How does a small antibody domain grip a helical surface where greasy and aromatic side chains lie among charged and polar ones? It has to bury the former without stranding the latter away from water. That was the problem posed to this nanobody by a Eubacteriales transcriptional regulator containing an XRE-family helix-turn-helix domain.

Target sequence: MTTGKKIKLIRTFRGLTQKELGDKSGIHEVAIRKYELGKNLPKPDQLRKIADALNVNVNALAEFDIQADGDVLPLLFAIDEVFSVELKDIDGEPGIFFKDKSLIQFLKDWQAMKELLAMGSQTMDNYNIWKTIRPSVTKVTHED

Starting nanobody: EVQLVESGGGLVQAGGSLRLSCVASGIDIRFVFMAWYRQPPGNERDWVATIVGDDTNYADSVKGRFTVSRDNAKNTLYLQMNSLEPEDTATYYCWDYLDDIWGQGTLVTVSS

In silico complex, binder last:
Amino acid sequence: MTTGKKIKLIRTFRGLTQKELGDKSGIHEVAIRKYELGKNLPKPDQLRKIADALNVNVNALAEFDIQADGDVLPLLFAIDEVFSVELKDIDGEPGIFFKDKSLIQFLKDWQAMKELLAMGSQTMDNYNIWKTIRPSVTKVTHED
Amino acid sequence: EVQLVESGGGLVQAGGSLRLSCVASGIDIRFVFMAWYRQPPGNERDWVATIVGDDTNYADSVKGRFTVSRDNAKNTLYLQMNSLEPEDTATYYCWDYLDDIWGQGTLVTVSS
């Protein structure tokens, strides 16, 4: 999913119009509309203003370019430094396991969505929407 | 093919509670992006709440009073409305973001 589509989805999830997002971010409504349509790509400083206005980490709006194993391993090591992953063999295949309660719940939710997708009970479009919205949720916003 | 049918509206006194239902067909709503909007008499539709999976967001005017929930077995979205105020008087709609499908609405009238 493109950055522009992520902006539109998260803005809509927050109940904001394009004008309201423009006002909150200090970016003109026309520029917001062009970003959402993919006509323009926001520069890093504009993307941070949009992320702040949406109350999300800028990485919730980013696109990740993963093309080879060399892109994956540094991310796994970085994850292990924060969450202390466990490695176990399951039937001769190594697996990665998490102890963090929020990550465990996310993995269970993700498994359920993949099962619905595999059974044809969910569309790829709805799956991609869910994947875009799920990281945008913050504890401070939904706890109150 | 996607259809949404709201129900549960009616007349209620200020301070009262009401539960709206939105029965969906043609989609499984478990992880679908759904929303509640309301249209006060003579006004534009206003956002009330959104839900994707278990992740919710609410308009400031309803936070702490309204709760969105879902019954996956009944394929039904709910809006529990507590501590109702006359300003909550509106026709309430559920909405499917991806298909851009609205229900026909259910009228809630809050008397003082």

Every structure and outcome here reflects a computed view of the interface, and none was measured at the bench. Numbering is sequential along each chain, not by an antibody scheme. All mutations were in the nanobody, each made on the best design so far, the parent.

In the first round, the N57M mutation severely compromised predicted affinity. The asparagine, in CDR2, had rested against target F13, but with methionine the model could not place the nanobody reliably. A longer, greasier side chain might seem a good neighbor for a phenyl ring, yet this spot may have needed something compact and polar.

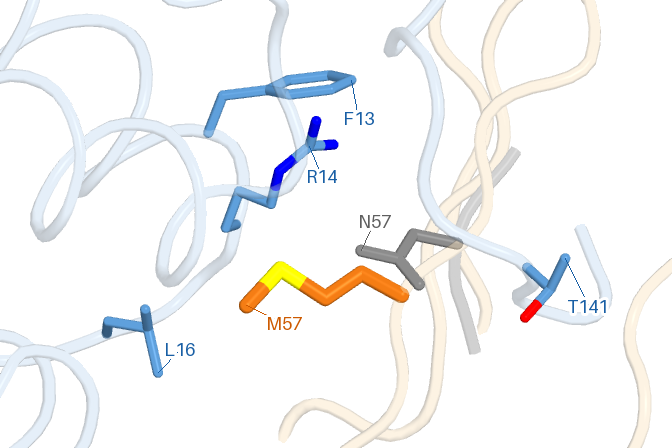
N57M near target F13 and R14, with the old side chain gray, the new one orange and target residues blue. Throughout, dashed lines are the polar contacts of just the one model drawn; the text follows the consensus of the predictions, so the two can differ.

Given F33D, N57Y and Y97V together, the model expected greatly diminished binding. Binder F33 in CDR1 had covered target L9, T12, F13 and I129, and binder Y97 in CDR3 had shared L9, T12 and I129. No dependable complex emerged. Putting a carboxylate against that largely nonpolar patch was probably costly, though the mutations could not be separated.

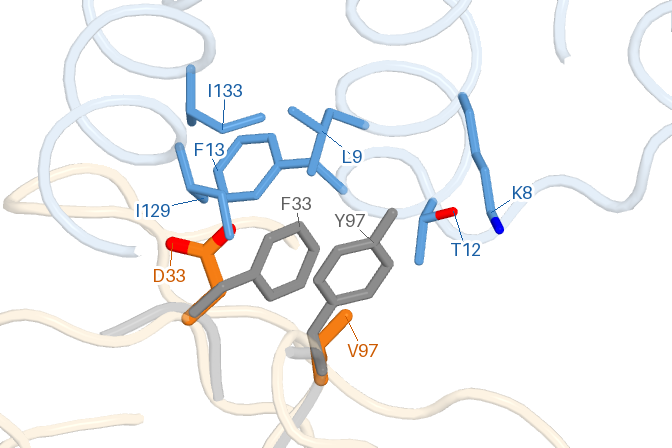
F33D and Y97V, overlaid on the parent's pose, with target L9, T12, F13 and I129.

Following V52L, the nanobody was predicted to bind about as strongly as before, and the parent was retained. Leucine at this CDR2 position met target F13, W130 and I133, just as valine had. Elsewhere, hydrogen bonds to target N126 and R14 appeared while some contact with L116 and I129 disappeared, perhaps an even trade.

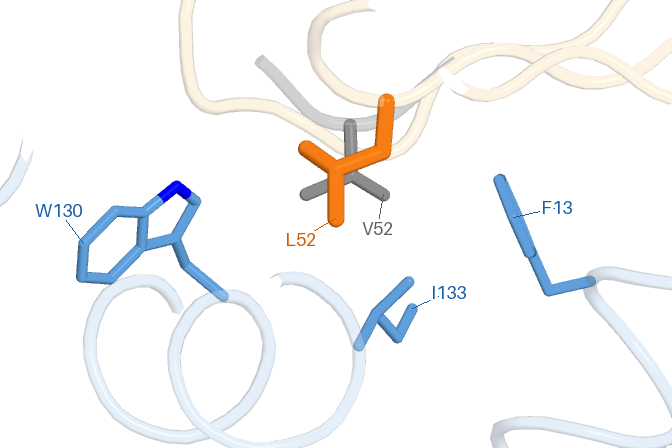
V52L beside target F13, W130 and I133.

For the T50K variant, modelled binding deteriorated sharply. This CDR2 threonine had touched target F13 and hydrogen-bonded to its backbone. With lysine there was no credible binding geometry, which suggested that a long, charged chain could not stand in for a short hydroxyl-bearing one so close to the target's main chain.

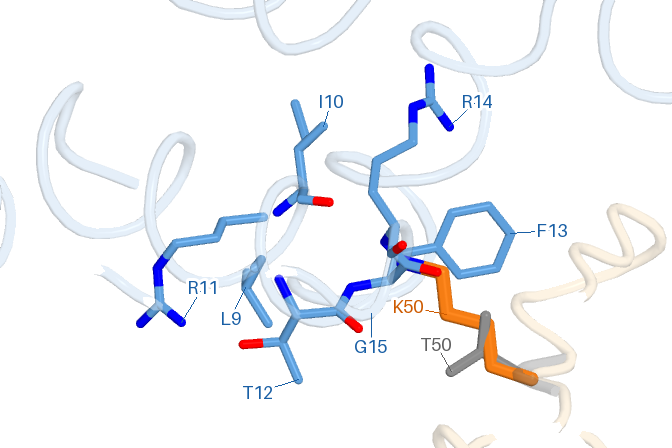
T50K, overlaid on the parent's pose, with target T12, F13 and R14.

The combination of F31L, F33G and Y97F was computed to be highly unfavorable for binding. Binder F31 in CDR1 had lain across target A112, M113, L116 and W130. This variant gave up that ring, the ring at position 33 and the hydroxyl at 97, and its placement became uncertain. Lost hydrophobic burial was a likely cause.

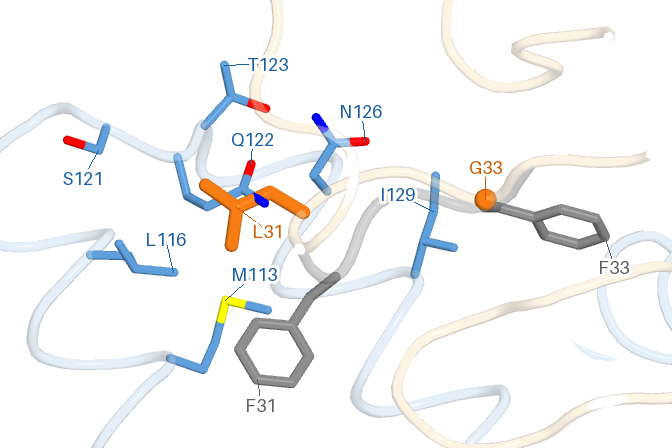
F31L and F33G, overlaid on the parent's pose, with target M113, L116 and I129.

After D28N, F31Y and W95F, the predicted interface was far less stable. In the parent, CDR1's D28 had made a backbone hydrogen bond to target Q122, F31 had covered the patch around target M113, and CDR3's W95 had leaned on target T12. Each swap was conservative, yet no trustworthy complex remained to show what had gone amiss.

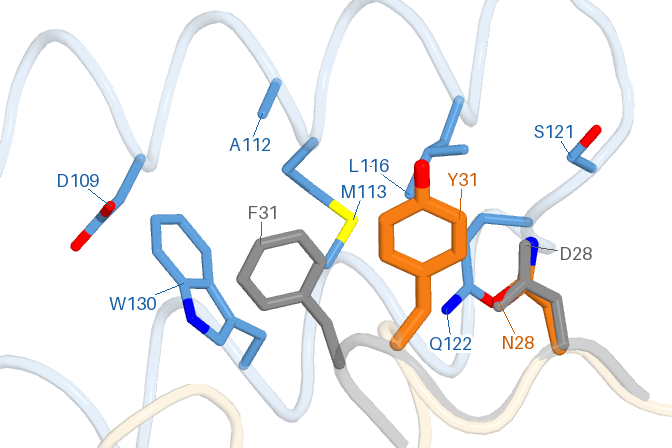
F31Y and D28N, overlaid on the parent's pose, with target M113, L116, Q122 and W130.

The F31Y, V32I and V52L mutations boosted predicted affinity, and this variant became the parent. Binder Y31 kept target M113, L116 and W130, let go of A112 and gained a backbone hydrogen bond to N126. Binder V32 had only grazed target Q122 and N126, whereas the larger isoleucine settled against N126. Binder L52 kept valine's partners. Since V52L alone had been neutral, the CDR1 mutations probably contributed, though neither was tested alone.

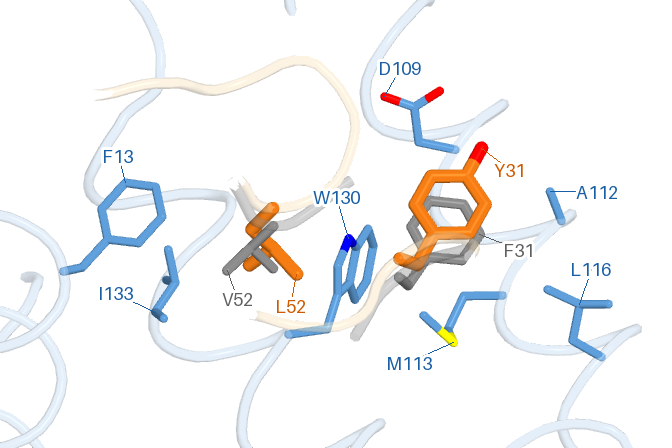
F31Y and V52L with target F13, M113, L116, W130 and I133.

Given N57M on this new parent, the model expected much weaker binding. The asparagine now only brushed target F13 and R14, yet methionine again left the docking unresolved. Such light contacts did not explain so large a loss.

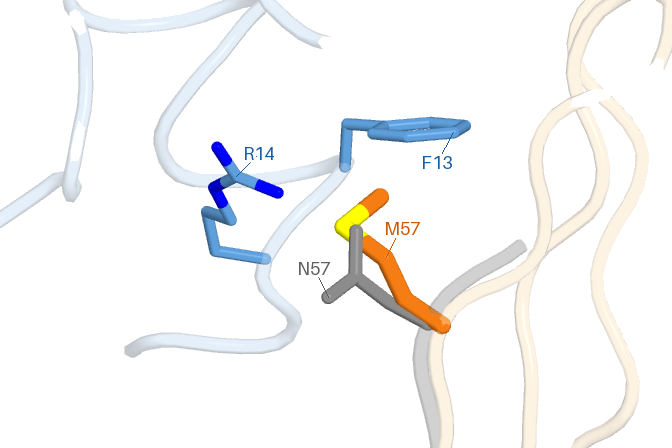
N57M, overlaid on the parent's pose, with target F13 and R14.

Following Y31F, I32P and Y97T, the nanobody was predicted to bind far more weakly. Binder Y31 and I32 had both engaged target N126, and binder Y97 had covered target L9, T12 and I129. The variant found no convincing position. Proline may have distorted CDR1, and threonine lacks tyrosine's reach, but neither effect was isolated.

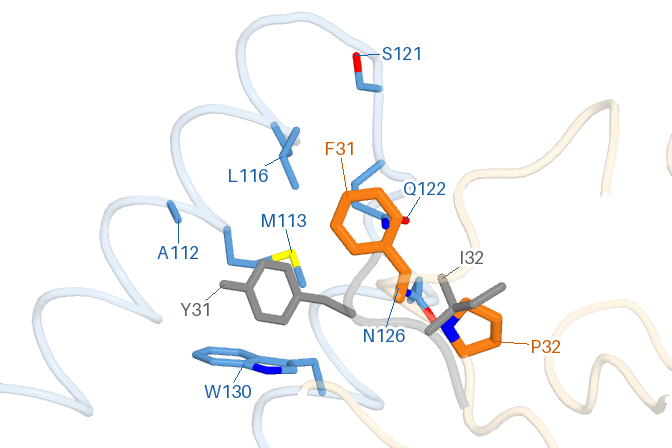
Y31F and I32P, overlaid on the parent's pose, with target M113, L116, N126 and W130.

For the D55S variant, predicted binding deteriorated greatly. The CDR2 aspartate had contacted target F13 and V137, while the shorter serine reached only F13, which binder N57 now also met. Losing V137, or the negative charge, may have mattered, although the change in contacts looked modest for such a penalty.

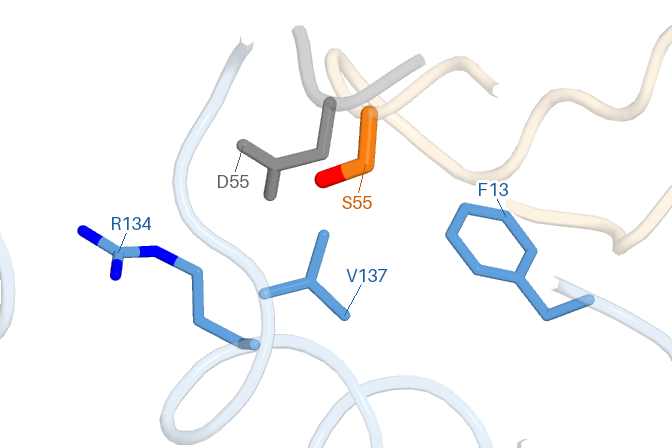
D55S with target F13, R134 and V137.

L98G was computed to be favorable for binding and was carried forward. The CDR3 leucine had pressed against target D125, N126 and I129, which glycine merely skimmed, and binder W95 lost target T12. The gains came in CDR1, where I27 met target Q122, and D28 met target L116 and formed a main-chain hydrogen bond with the backbone of target S121. Removing a bulky hydrophobe from partly polar surroundings may have let the nanobody seat itself better.

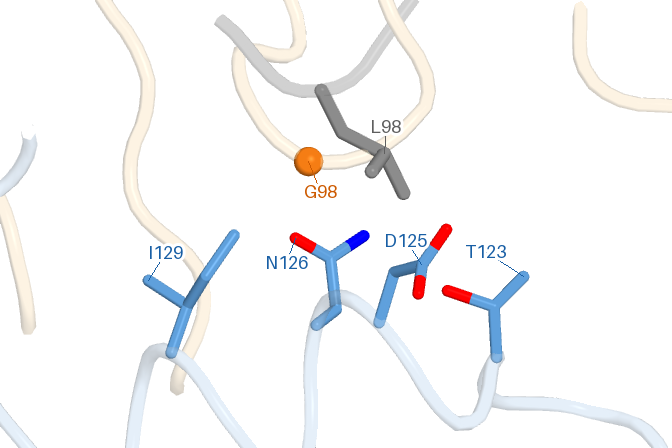
L98G with target T123, D125, N126 and I129.

After Y31R, the modelled interface was much less stable. The tyrosine by now spanned target D109, A112, M113, L116 and W130. Arginine might in principle have paired with D109, but no well-defined complex formed, presumably because this mostly hydrophobic patch suited a ring better than a flexible cation.

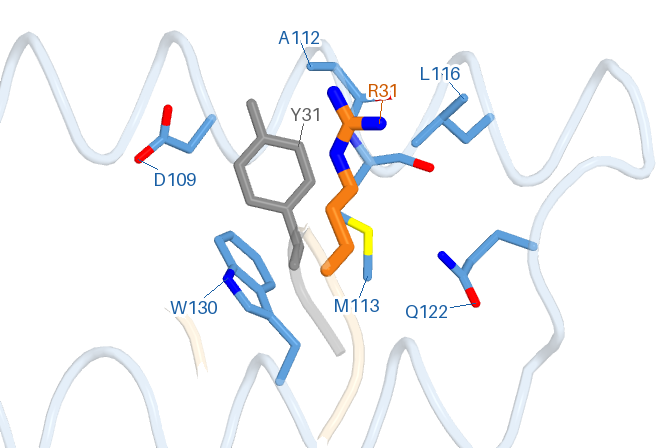
Y31R, overlaid on the parent's pose, with target D109, M113, L116 and W130.

The Y97I mutation badly compromised predicted affinity. Tyrosine had lain against target L9, T12 and I129, while isoleucine missed L9 and scarcely reached the others. Binder G98 gained a backbone hydrogen bond to target N126, but binder Y31, F33 and D55 lost target W130, L9 and F13, respectively. The ring seemed to brace the interface beyond its own neighborhood.

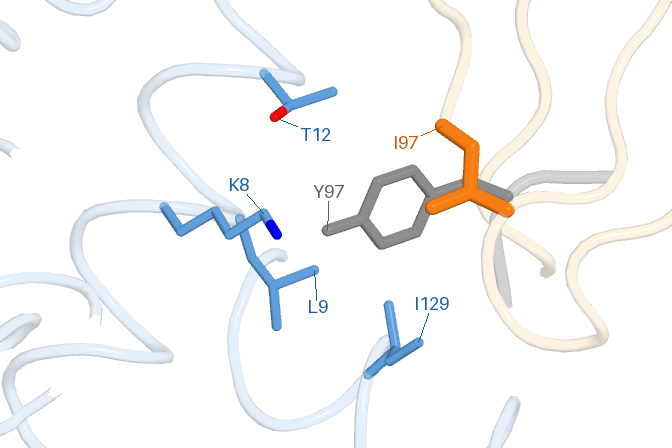
Y97I with target K8, L9, T12 and I129.

Given F33V, the model expected sharply diminished binding. Phenylalanine had bridged target L9, T12 and F13 on one helical stretch and I129 and I133 on another. Valine retained only F13 and I129, apparently being too short to fill the space between them.

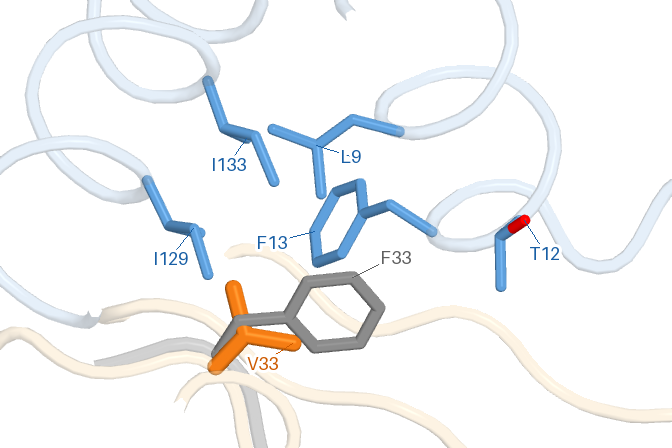
F33V with target L9, T12, F13, I129 and I133.

Following the reversion L52V, predicted binding was about as strong as before, so leucine stayed. Valine held target F13 and I133 but lost W130. Among other shifts, binder W95 regained target T12, and binder D99 came near the like-charged target D125. Either aliphatic side chain again appeared adequate.

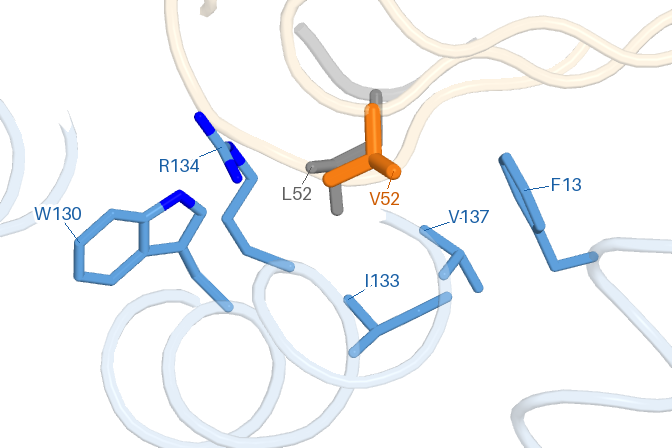
L52V with target F13, W130 and I133.

For the variant with D28Q, Y31L and F33Y, modelled binding deteriorated, though not drastically. Binder Q28 preserved aspartate's contacts, consistent with hydrogen bonds made through the backbone. Binder L31 kept only target D109 and M113, while Y33 lost target T12 but hydrogen-bonded to the backbone of F13. Binder I27 and Y97 also lost target Q122 and T12, respectively, and binder D99 approached target D125. The shrunken footprint at position 31 was a plausible but unproven cause.

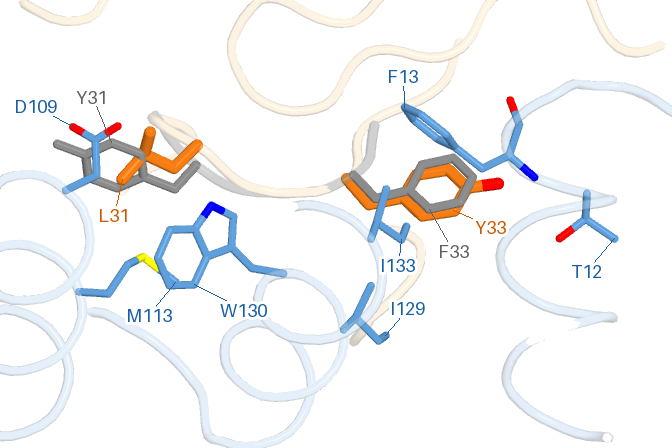
F33Y and Y31L with target T12, F13, D109, M113 and W130.

F33S was predicted to be strongly unfavorable for binding. A small polar side chain replaced the ring lying between target L9, T12, F13, I129 and I133, and the model could no longer settle on a complex. As with valine, too little of that surface was probably covered.

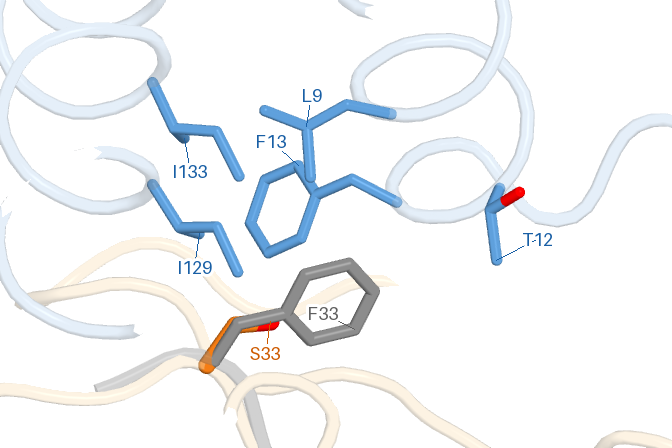
F33S, overlaid on the parent's pose, with target L9, F13, I129 and I133.

The best design overall came from the eleventh round and carried F31Y, V32I, V52L and L98G. It was predicted to bind far better than the starting nanobody, through a confidently modelled interface.

Final nanobody: EVQLVESGGGLVQAGGSLRLSCVASGIDIRYIFMAWYRQPPGNERDWVATILGDDTNYADSVKGRFTVSRDNAKNTLYLQMNSLEPEDTATYYCWDYGDDIWGQGTLVTVSS

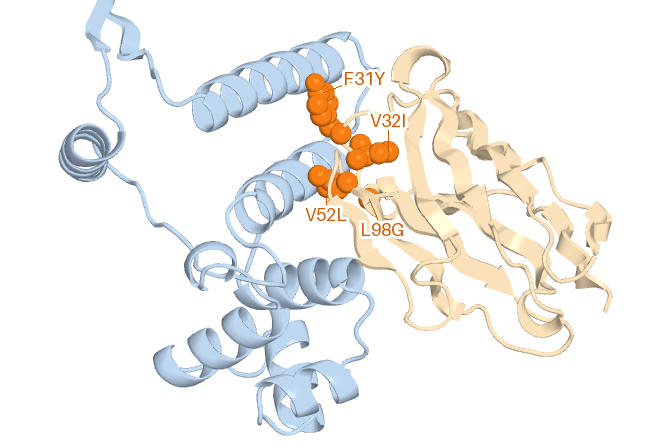
The final complex, with the target pale blue, the nanobody pale orange and side chains that differ from the start as orange spheres.

Against this target, the predictions favored an aromatic core on the binder: F33 bridging the surface around target F13 and I129, Y97 over target L9 and T12, and a ring at 31 across target M113, L116 and W130. Beside these, they accepted isoleucine at binder position 32 and either valine or leucine at 52. Around target F13 they favored the short polar binder residues T50, D55 and N57, with T50 and N57 hydrogen-bonding to its backbone in the final design. They preferred glycine to leucine at binder position 98, whose neighbors D96 and D99 ended up hydrogen-bonded to target N126. By the same predictions, a binder should avoid small or aliphatic replacements at 33 and 97, long cations at 31 and 50, serine at 55 and methionine at 57.